Researcher: The target is a DUF465 domain-containing protein from an Aliiglaciecola bacterium: MQFEKHTLVNDFPEHHHTIRHLKMNDLHFAKLFDQYHEIENEVHQIEEKNNPVSDEYLETLKNQRISLKDQLYRLIQKTEKAL

The starting binder is a nanobody, numbered sequentially along its chain: QVQLVESGGGLVQAGGSLRLSCAASGITVSIFSNAWYRQDPGKQRALVARIFSAELIAYDDSVKGRFTISRDNAKNTVHLQMNSLKPEDTAVYYCNARLTKSTDDYWGQGTQVTVSS

Computed backbone of the complex, before any changes:
């Protein structure tokens, strides 16, 4: 079975064009975008492969993922409101 | 040929500090996710700290506030500054590098850290 990626576009498909625009044109968004996807990949590998990390470490990553996703979403909303 | 070489281990009294270094060759550390793991005798390796290629950092709770991971891209090295050392920090410390989109890890040979009470 192939596992789905939790990319920002998969989570917010209605914002696809805004995400692409910001990724290409806003360095702050691009950095947060890369951080989010690296964290998502690490969480995914830990949960799929039972990598030897503490429960607290995994929870720290999940909290960082939530924080990054919220920051990205606020930037998307801000951009779309400036029309 | 990828090679990771740890250095900076040794014997130190509780409350002391050590700085571990991981010199990398055959890879560019800035495009990797880099980590330090440690292994007690008879146990599995356990994650201590990770610095992601996009500069995000995560620590195991047992070392948070005492250890600092960093990367020097110019010297192609990764460091672990270990302060306020405790006897339970005694372990072999391993440098790890993983390319962001890969499940393949590269490992050093390890460096012994011994903290006496």
């Amino acid at each position: 079975m192939q596992f789905e990626k939790h990319t920002l576009v998969n989570d917010f498909p209605e914002h696809h064009h805004t995400i692409r625009h910001l990724k290409m044109n806003d360095l702050h968004f691009a950095k947060l975008f890369d951080q989010y996807h690296e964290i998502e990949n690490e969480v995914h590998q830990i949960e799929e492969k039972n990598n030897p990390v503490s429960d607290e470490y995994l929870e720290t990553l999940k909290n960082q993922r939530i924080s990054l996703k919220d920051q990205l979403y606020r930037l998307i909303q801000k951009t779309e409101k400036a029309l | 040929q990828v090679q990771l070489v740890e250095s900076g281990g040794g014997l130190v009294q509780a409350g002391g500090s050590l700085r571990l270094s991981c010199a990398a060759s055959g890879i560019t550390v800035s495009i990797f996710s880099n980590a330090w793991y440690r292994q007690d005798p008879g146990k599995q390796r356990a994650l201590v700290a990770r610095i992601f290629s996009a500069e995000l950092i995560a620590y195991d709770d047992s070392v948070k506030g005492r250890f600092t991971i960093s990367r020097d891209n110019a010297k192609n090295t990764v460091h672990l500054q270990m302060n306020s050392l405790k006897p339970e920090d005694t372990a072999v410390y391993y440098c790890n590098a993983r390319l962001t989109k890969s499940t393949d890890d590269y490992w050093g040979q390890g460096t012994q850290v011994t903290v006496s009470s």

Modeller: Every structure and binding outcome here is computed, not measured.

Researcher: How does F52E/S53R/L56T fare? In the binder's CDR2, F52 packs against target E38, I39, E42 and L61, S53 hydrogen-bonds to E38, and L56 lies against Q35, I39 and Q64.

Modeller: It gives a large predicted loss, with no reliable pose. Glutamate probably suits neither the greasy surface of I39 and L61 nor the acids beside it, though the bulky arginine and the shorter threonine could also contribute.

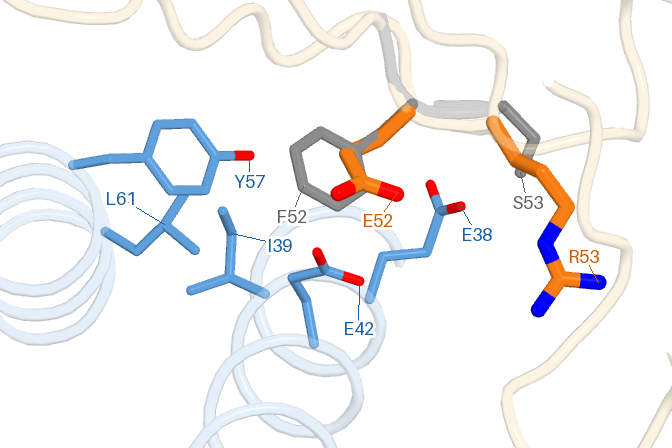
F52E and S53R on the starting pose near target E38, I39, E42 and L61, with old side chains gray, new ones orange and target residues blue. Here and below, any dashes link polar atoms that lie close in one sampled model; the text goes by what most predictions agree on, which may be fewer bonds.

Researcher: What about L56Q/T100I? Binder L56 is the leucine on target Q35, I39 and Q64. T100, in CDR3, touches and hydrogen-bonds to target E38.

Modeller: That is a predicted loss, and the placement becomes uncertain. Glutamine may cover I39 less well than leucine, and isoleucine cannot supply threonine's hydroxyl, but the two effects aren't separable.

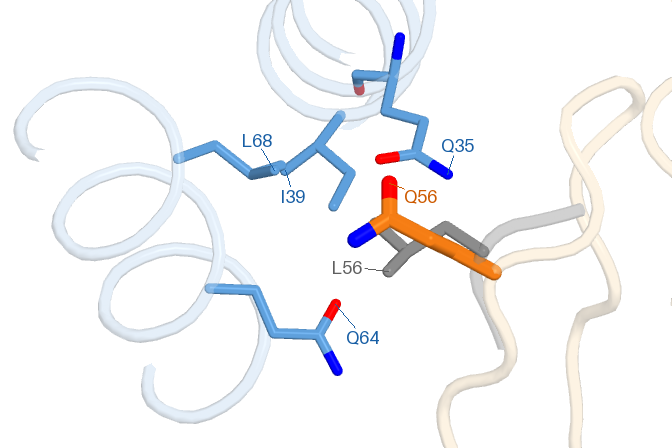
L56Q beside target Q35, I39, Q64 and L68.

Researcher: F52Y/A58E changes the ring over target L61 and the CDR2 alanine resting on target Y57. What happens?

Modeller: The predicted loss is large, and no dependable pose emerges. Tyrosine's hydroxyl may not fit, or glutamate may bring too much bulk and charge against Y57.

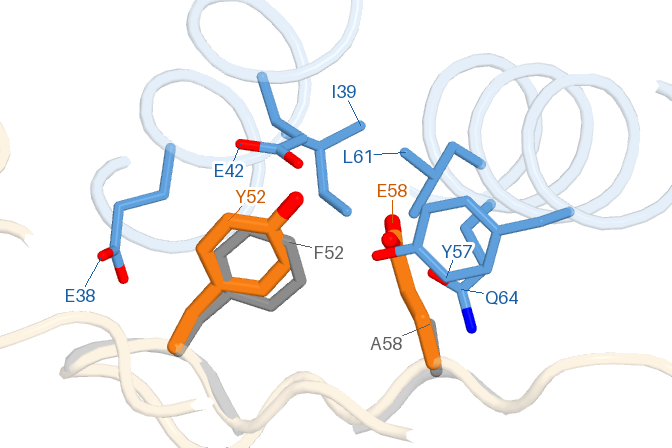
F52Y/A58E on the starting pose, with target E38, E42, Y57 and L61.

Researcher: And A54K/A58Q? Binder A54, in CDR2, touches target D34 and Q35, and its backbone hydrogen-bonds to Q35 and E38. A58 packs on target Y57.

Modeller: A predicted loss, without a trustworthy pose. Lysine looks complementary to the nearby acids, but both substitutions put long side chains where a methyl group sat, which may disturb a close fit.

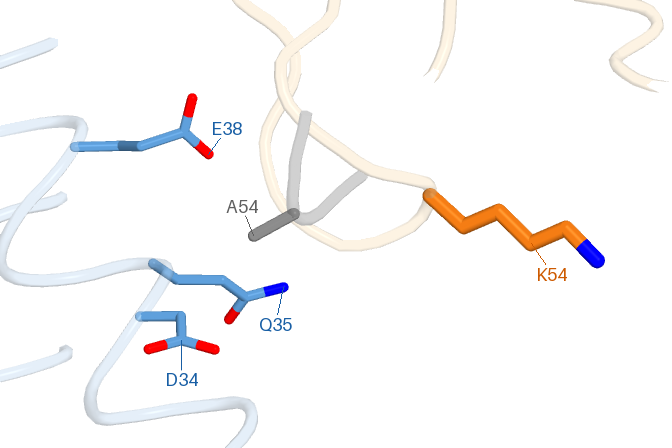
A54K on the starting pose, near target D34, Q35 and E38.

Researcher: S53A/L56N/A58E alters the binder's contacts with target E38, the patch around I39, and Y57. Where does that land?

Modeller: At a large predicted loss. The model cannot place it confidently. Losing a hydroxyl and making two nonpolar contacts polar could each matter.

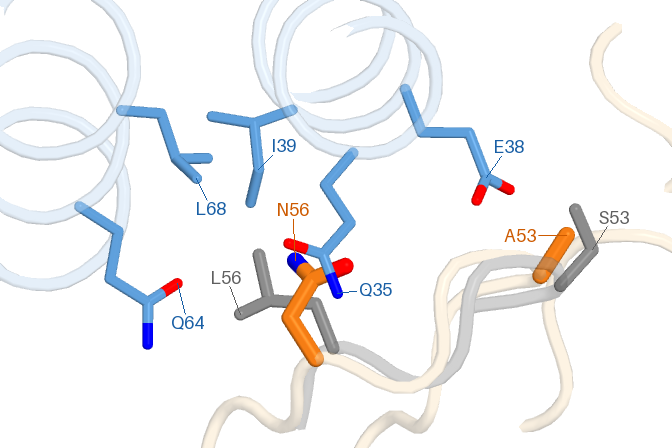
S53A and L56N on the starting pose, with target Q35, E38, I39 and Q64.

Researcher: Take I57T/K101E. Binder I57, in CDR2, hydrogen-bonds through its backbone to target Q64, and K101 in CDR3 has no steady contact.

Modeller: The prediction is essentially unchanged, so the starting design stays the incumbent. T57 keeps the backbone bond and E101 stays clear of the target. Presumably neither side chain does much in this setting.

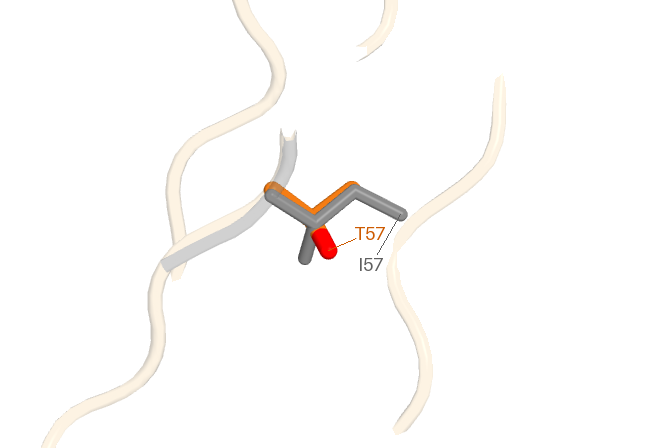
I57T, with no target residue near enough to draw.

Researcher: What does N34V/S53P do? Binder N34, in CDR1, makes no lasting target contact, while S53 bonds to target E38 through both side chain and backbone.

Modeller: It brings a large predicted gain and becomes the incumbent. P53 packs on E38 in place of those hydrogen bonds, and binder T100 loses its bond to E38 too. Binder E55 now touches target K31, and binder K64 hydrogen-bonds to target T60. Proline may stiffen CDR2 in a useful shape, or V34, still away from the target, may support the loops from within.

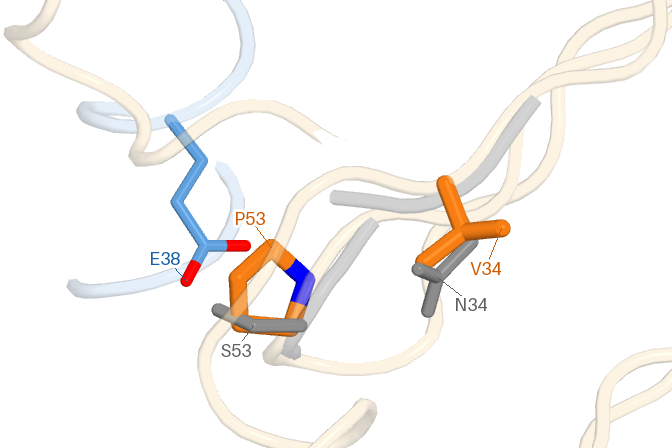
N34V/S53P, with target E38.

Researcher: On that incumbent, what of F52H/I57N? Binder F52 now contacts target E38, E42 and L61, and I57 retains its backbone bond to target Q64.

Modeller: A large loss is predicted, with no settled pose. Position 57 tolerated threonine, so I suspect the smaller, more polar histidine, though asparagine isn't cleared.

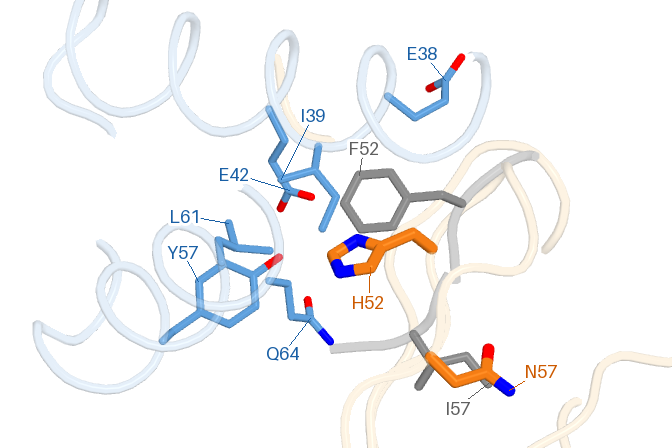
F52H/I57N among target E38, E42, L61 and Q64.

Researcher: T100I/K101E/D105E is all in CDR3. Binder T100 packs on target E38 and N41, with a backbone bond to Q45. K101 grazes N41 and Q45, and D105 has no steady contact. The result?

Modeller: A predicted gain, and all three are carried forward. I100 packs on E38 and N41 without the Q45 bond, E101 touches and hydrogen-bonds to target H37, and E105 stays out of contact. Binder E55 and L56 lose their packing on target K31 and Q64, respectively. The H37 contact may help. T100I was part of an earlier loss, but threonine's bond to E38 has since gone, so replacing it may now cost less.

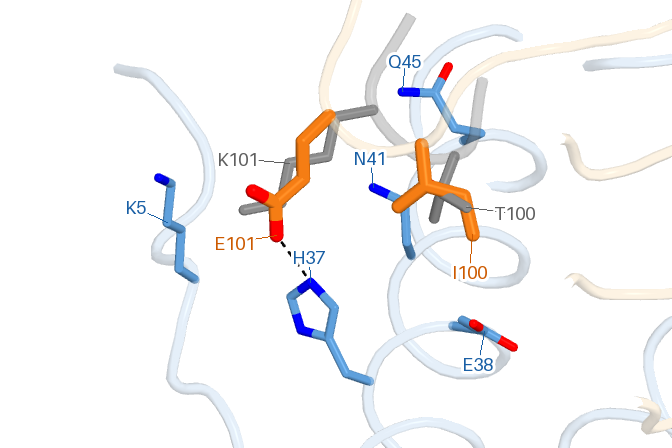
T100I and K101E near target H37, E38, N41 and Q45.

Researcher: How about A54E/R98Y? Binder A54 sits against target D34 and Q35. R98, in CDR3, forms a salt bridge with target E42, hydrogen-bonds to N41 and touches Q45.

Modeller: This variant shows a large predicted loss and no credible pose. It adds an acid near target D34 and E38 while removing a positive partner for E42, both plausibly costly on so acidic a surface.

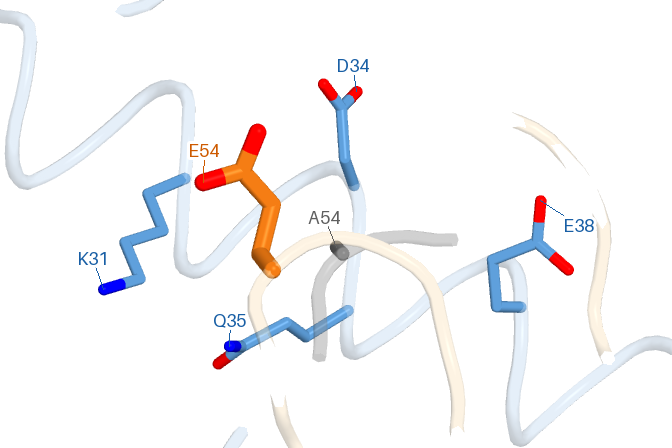
A54E beside target K31, D34, Q35 and E38.

Researcher: And L56F/S102T? Binder L56 currently packs on target Q35 and I39, while S102 in CDR3 has no consistent contact.

Modeller: The pair yields a predicted gain and is the new incumbent. F56 packs on target I39 and Q64, although binder I57 loses its backbone bond to Q64. T102 stays off the target, so the ring's broader nonpolar face is the likelier cause, though it isn't tested alone.

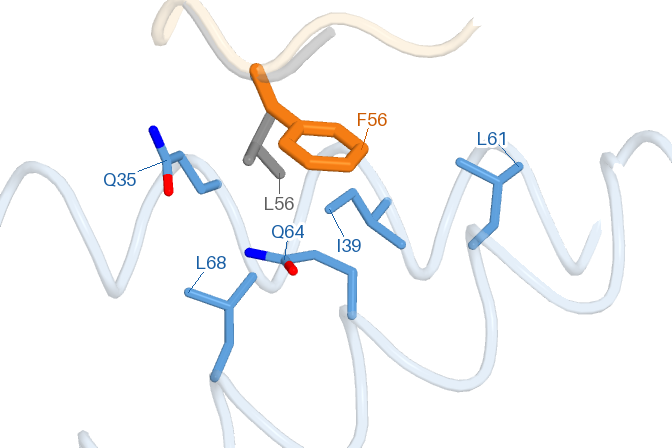
L56F with target Q35, I39, L61 and Q64.

Researcher: F52L/Y59W replaces the ring against target E38, E42 and L61, plus a CDR2 tyrosine that only brushes target Y57. How does it compare?

Modeller: It comes out as a large predicted loss. L52 packs on target E38 and I39 but no longer on E42 or L61. Binder F56 picks up L61, W59 still only brushes Y57, and binder framework residue Q44 loses its contact with target P52. Leucine seems unable to span what phenylalanine covers, although tryptophan may share the blame.

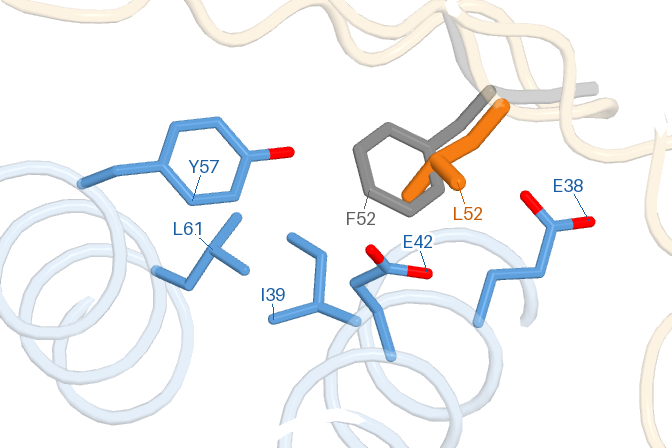
F52L among target E38, I39, E42 and L61.

Researcher: What about P53H/R98L? Binder P53 rests on target E38, and R98 engages target N41, E42 and Q45.

Modeller: The model predicts a large loss and finds no convincing pose. Leucine cannot make arginine's salt bridge, and histidine gives up proline's backbone constraint. Either might be enough.

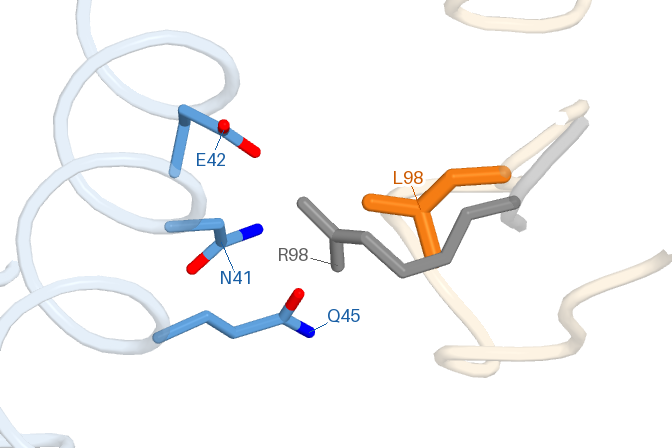
R98L facing target N41, E42 and Q45.

Researcher: In F56G/E101Y, binder F56 is the contact with target I39 and Q64, while E101 now just skims target K5 and N41. What follows?

Modeller: A predicted loss, despite several new contacts. Y101 packs on target H37 and N41 and hydrogen-bonds to the backbone of H37 and E38. Binder F52 reaches I39, and binder I57 and K64 regain their bonds to target Q64 and T60. However, G56 hardly touches Q35, and binder Q44 and R98 lose their packing on target P52 and Q45. Removing the ring at 56 probably outweighs the additions.

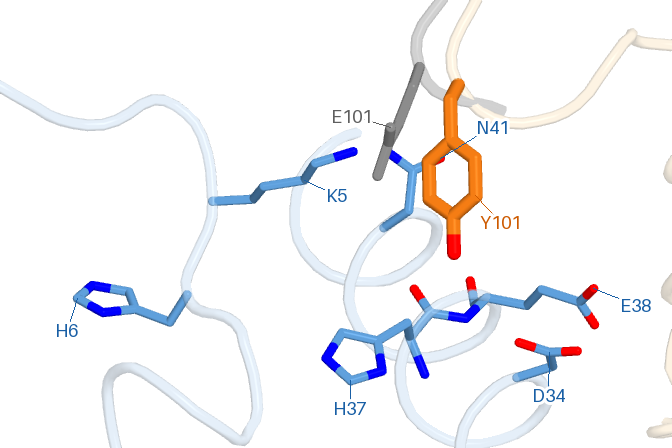
E101Y near target K5, H37, E38 and N41.

Researcher: How does A54K/Y59F do? Binder A54 still touches target D34 and Q35, with backbone bonds to Q35 and E38, and Y59 has only slight contact with target Y57.

Modeller: The outcome is a predicted loss. K54 keeps the backbone bonds, packs on E38 as well and forms a salt bridge with D34, while F59 remains marginal. Binder E55 loses the salt bridge it has with target K31 in the incumbent, and binder Q44 leaves target P52. Lysine may merely trade one ion pair for another, but the contacts don't fully explain the drop.

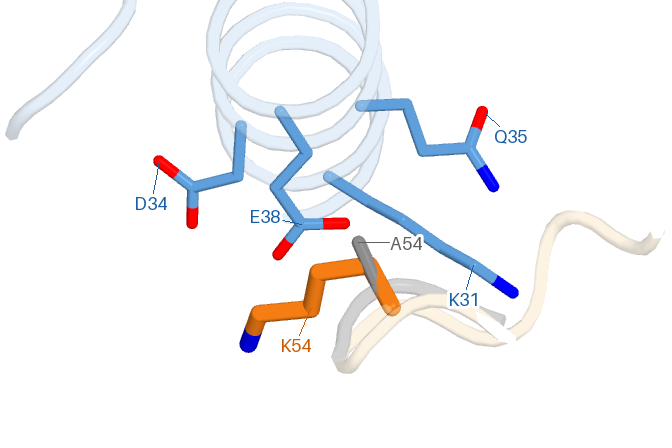
A54K with target K31, D34, Q35 and E38.

Researcher: A54G/A58V shrinks the alanine at target D34 and Q35 and enlarges the one on target Y57. What is the effect?

Modeller: A large predicted loss, with the pose unresolved. Glycine removes packing and may loosen the loop, while branched valine may crowd Y57.

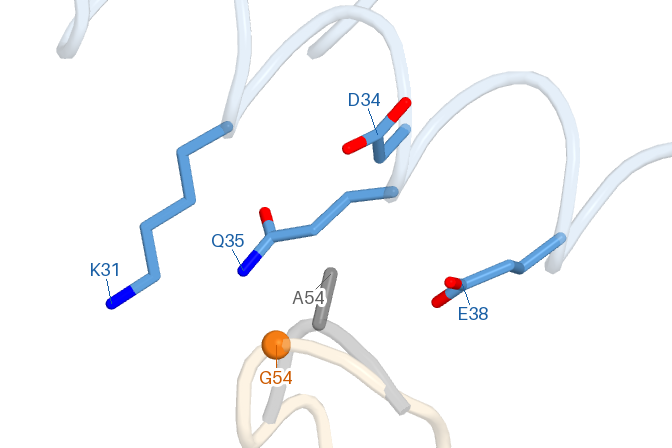
A54G on the incumbent's pose, beside target K31, D34, Q35 and E38.

Researcher: And F52V/I100L? Binder F52 contacts target E38, E42 and L61, and I100 lies on target E38 and N41.

Modeller: Here the predicted loss is large, and no pose is reliable. Valine is probably too short to replace the ring, consistent with the leucine variant at 52. That leaves the effect of I100L unclear.

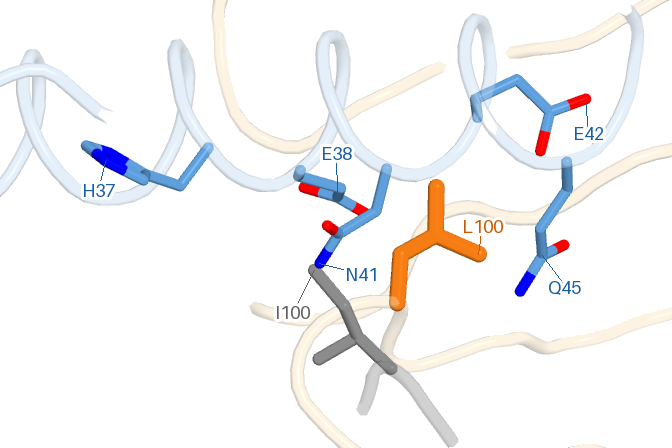
I100L near target H37, E38, N41 and E42.

Researcher: What happens with P53Y/A58I/I100H? Binder P53 packs on target E38, A58 on Y57, and I100 on E38 and N41.

Modeller: The variant suffers a large predicted loss and cannot be placed with confidence. Extra bulk at 53 and 58 may keep CDR2 from seating, and histidine changes the shape and polarity at 100.

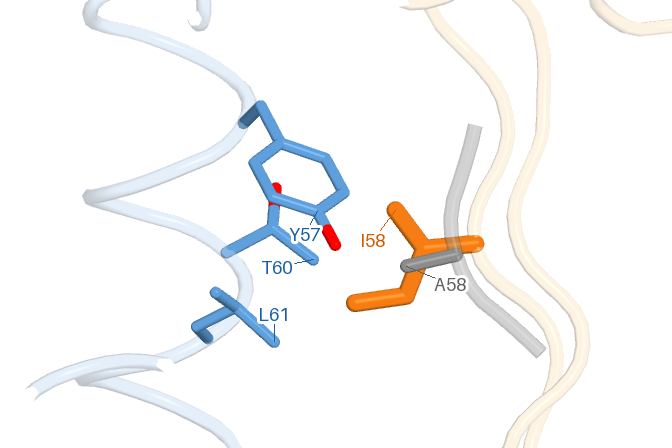
A58I beside target Y57, T60 and L61.

Researcher: Which design is best overall?

Modeller: The incumbent carrying N34V/S53P/L56F/T100I/K101E/S102T/D105E, a large predicted gain over the start with a confidently modelled interface: QVQLVESGGGLVQAGGSLRLSCAASGITVSIFSVAWYRQDPGKQRALVARIFPAEFIAYDDSVKGRFTISRDNAKNTVHLQMNSLKPEDTAVYYCNARLIETTDEYWGQGTQVTVSS

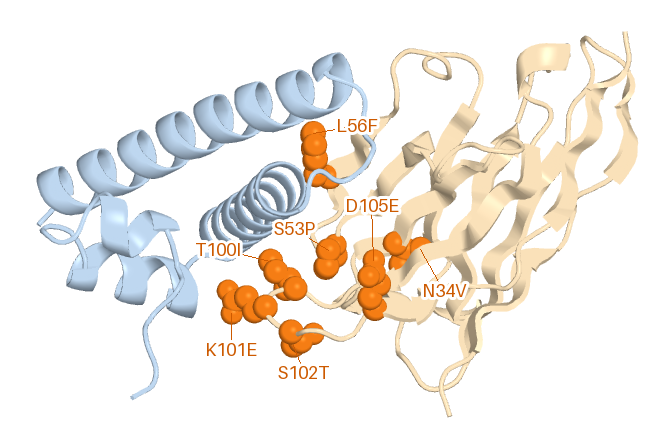
The final complex, with the target pale blue, the binder pale orange and the substituted side chains as orange spheres.

Researcher: So what does this target want from a binder?

Modeller: The predictions favor nonpolar packing on its helices, with charged partners at selected points. Since substitutions come in groups, each preference is an inference.

CDR2 carries much of the interface. It favors phenylalanine at 52 against target E38, E42 and L61, proline at 53 on E38, and a large hydrophobic residue, preferably phenylalanine, at 56 over I39. Alanine suits 54, whose backbone bonds to target Q35 and E38, and 58, which lies against target Y57. Binder R50 and R98 both pair with target E42, binder E55 pairs with target K31, and binder I100 covers target E38 and N41. In the framework, binder Q44, L47 and D60 hold the target's loop from P52 to S54, though they are never varied.

The predictions argue against replacing F52 or R98, putting polar residues or glycine at 56, adding bulk at 53, or changing the alanines at 54 and 58. They also caution against chasing an extra salt bridge or hydrogen bond at the expense of the existing fit.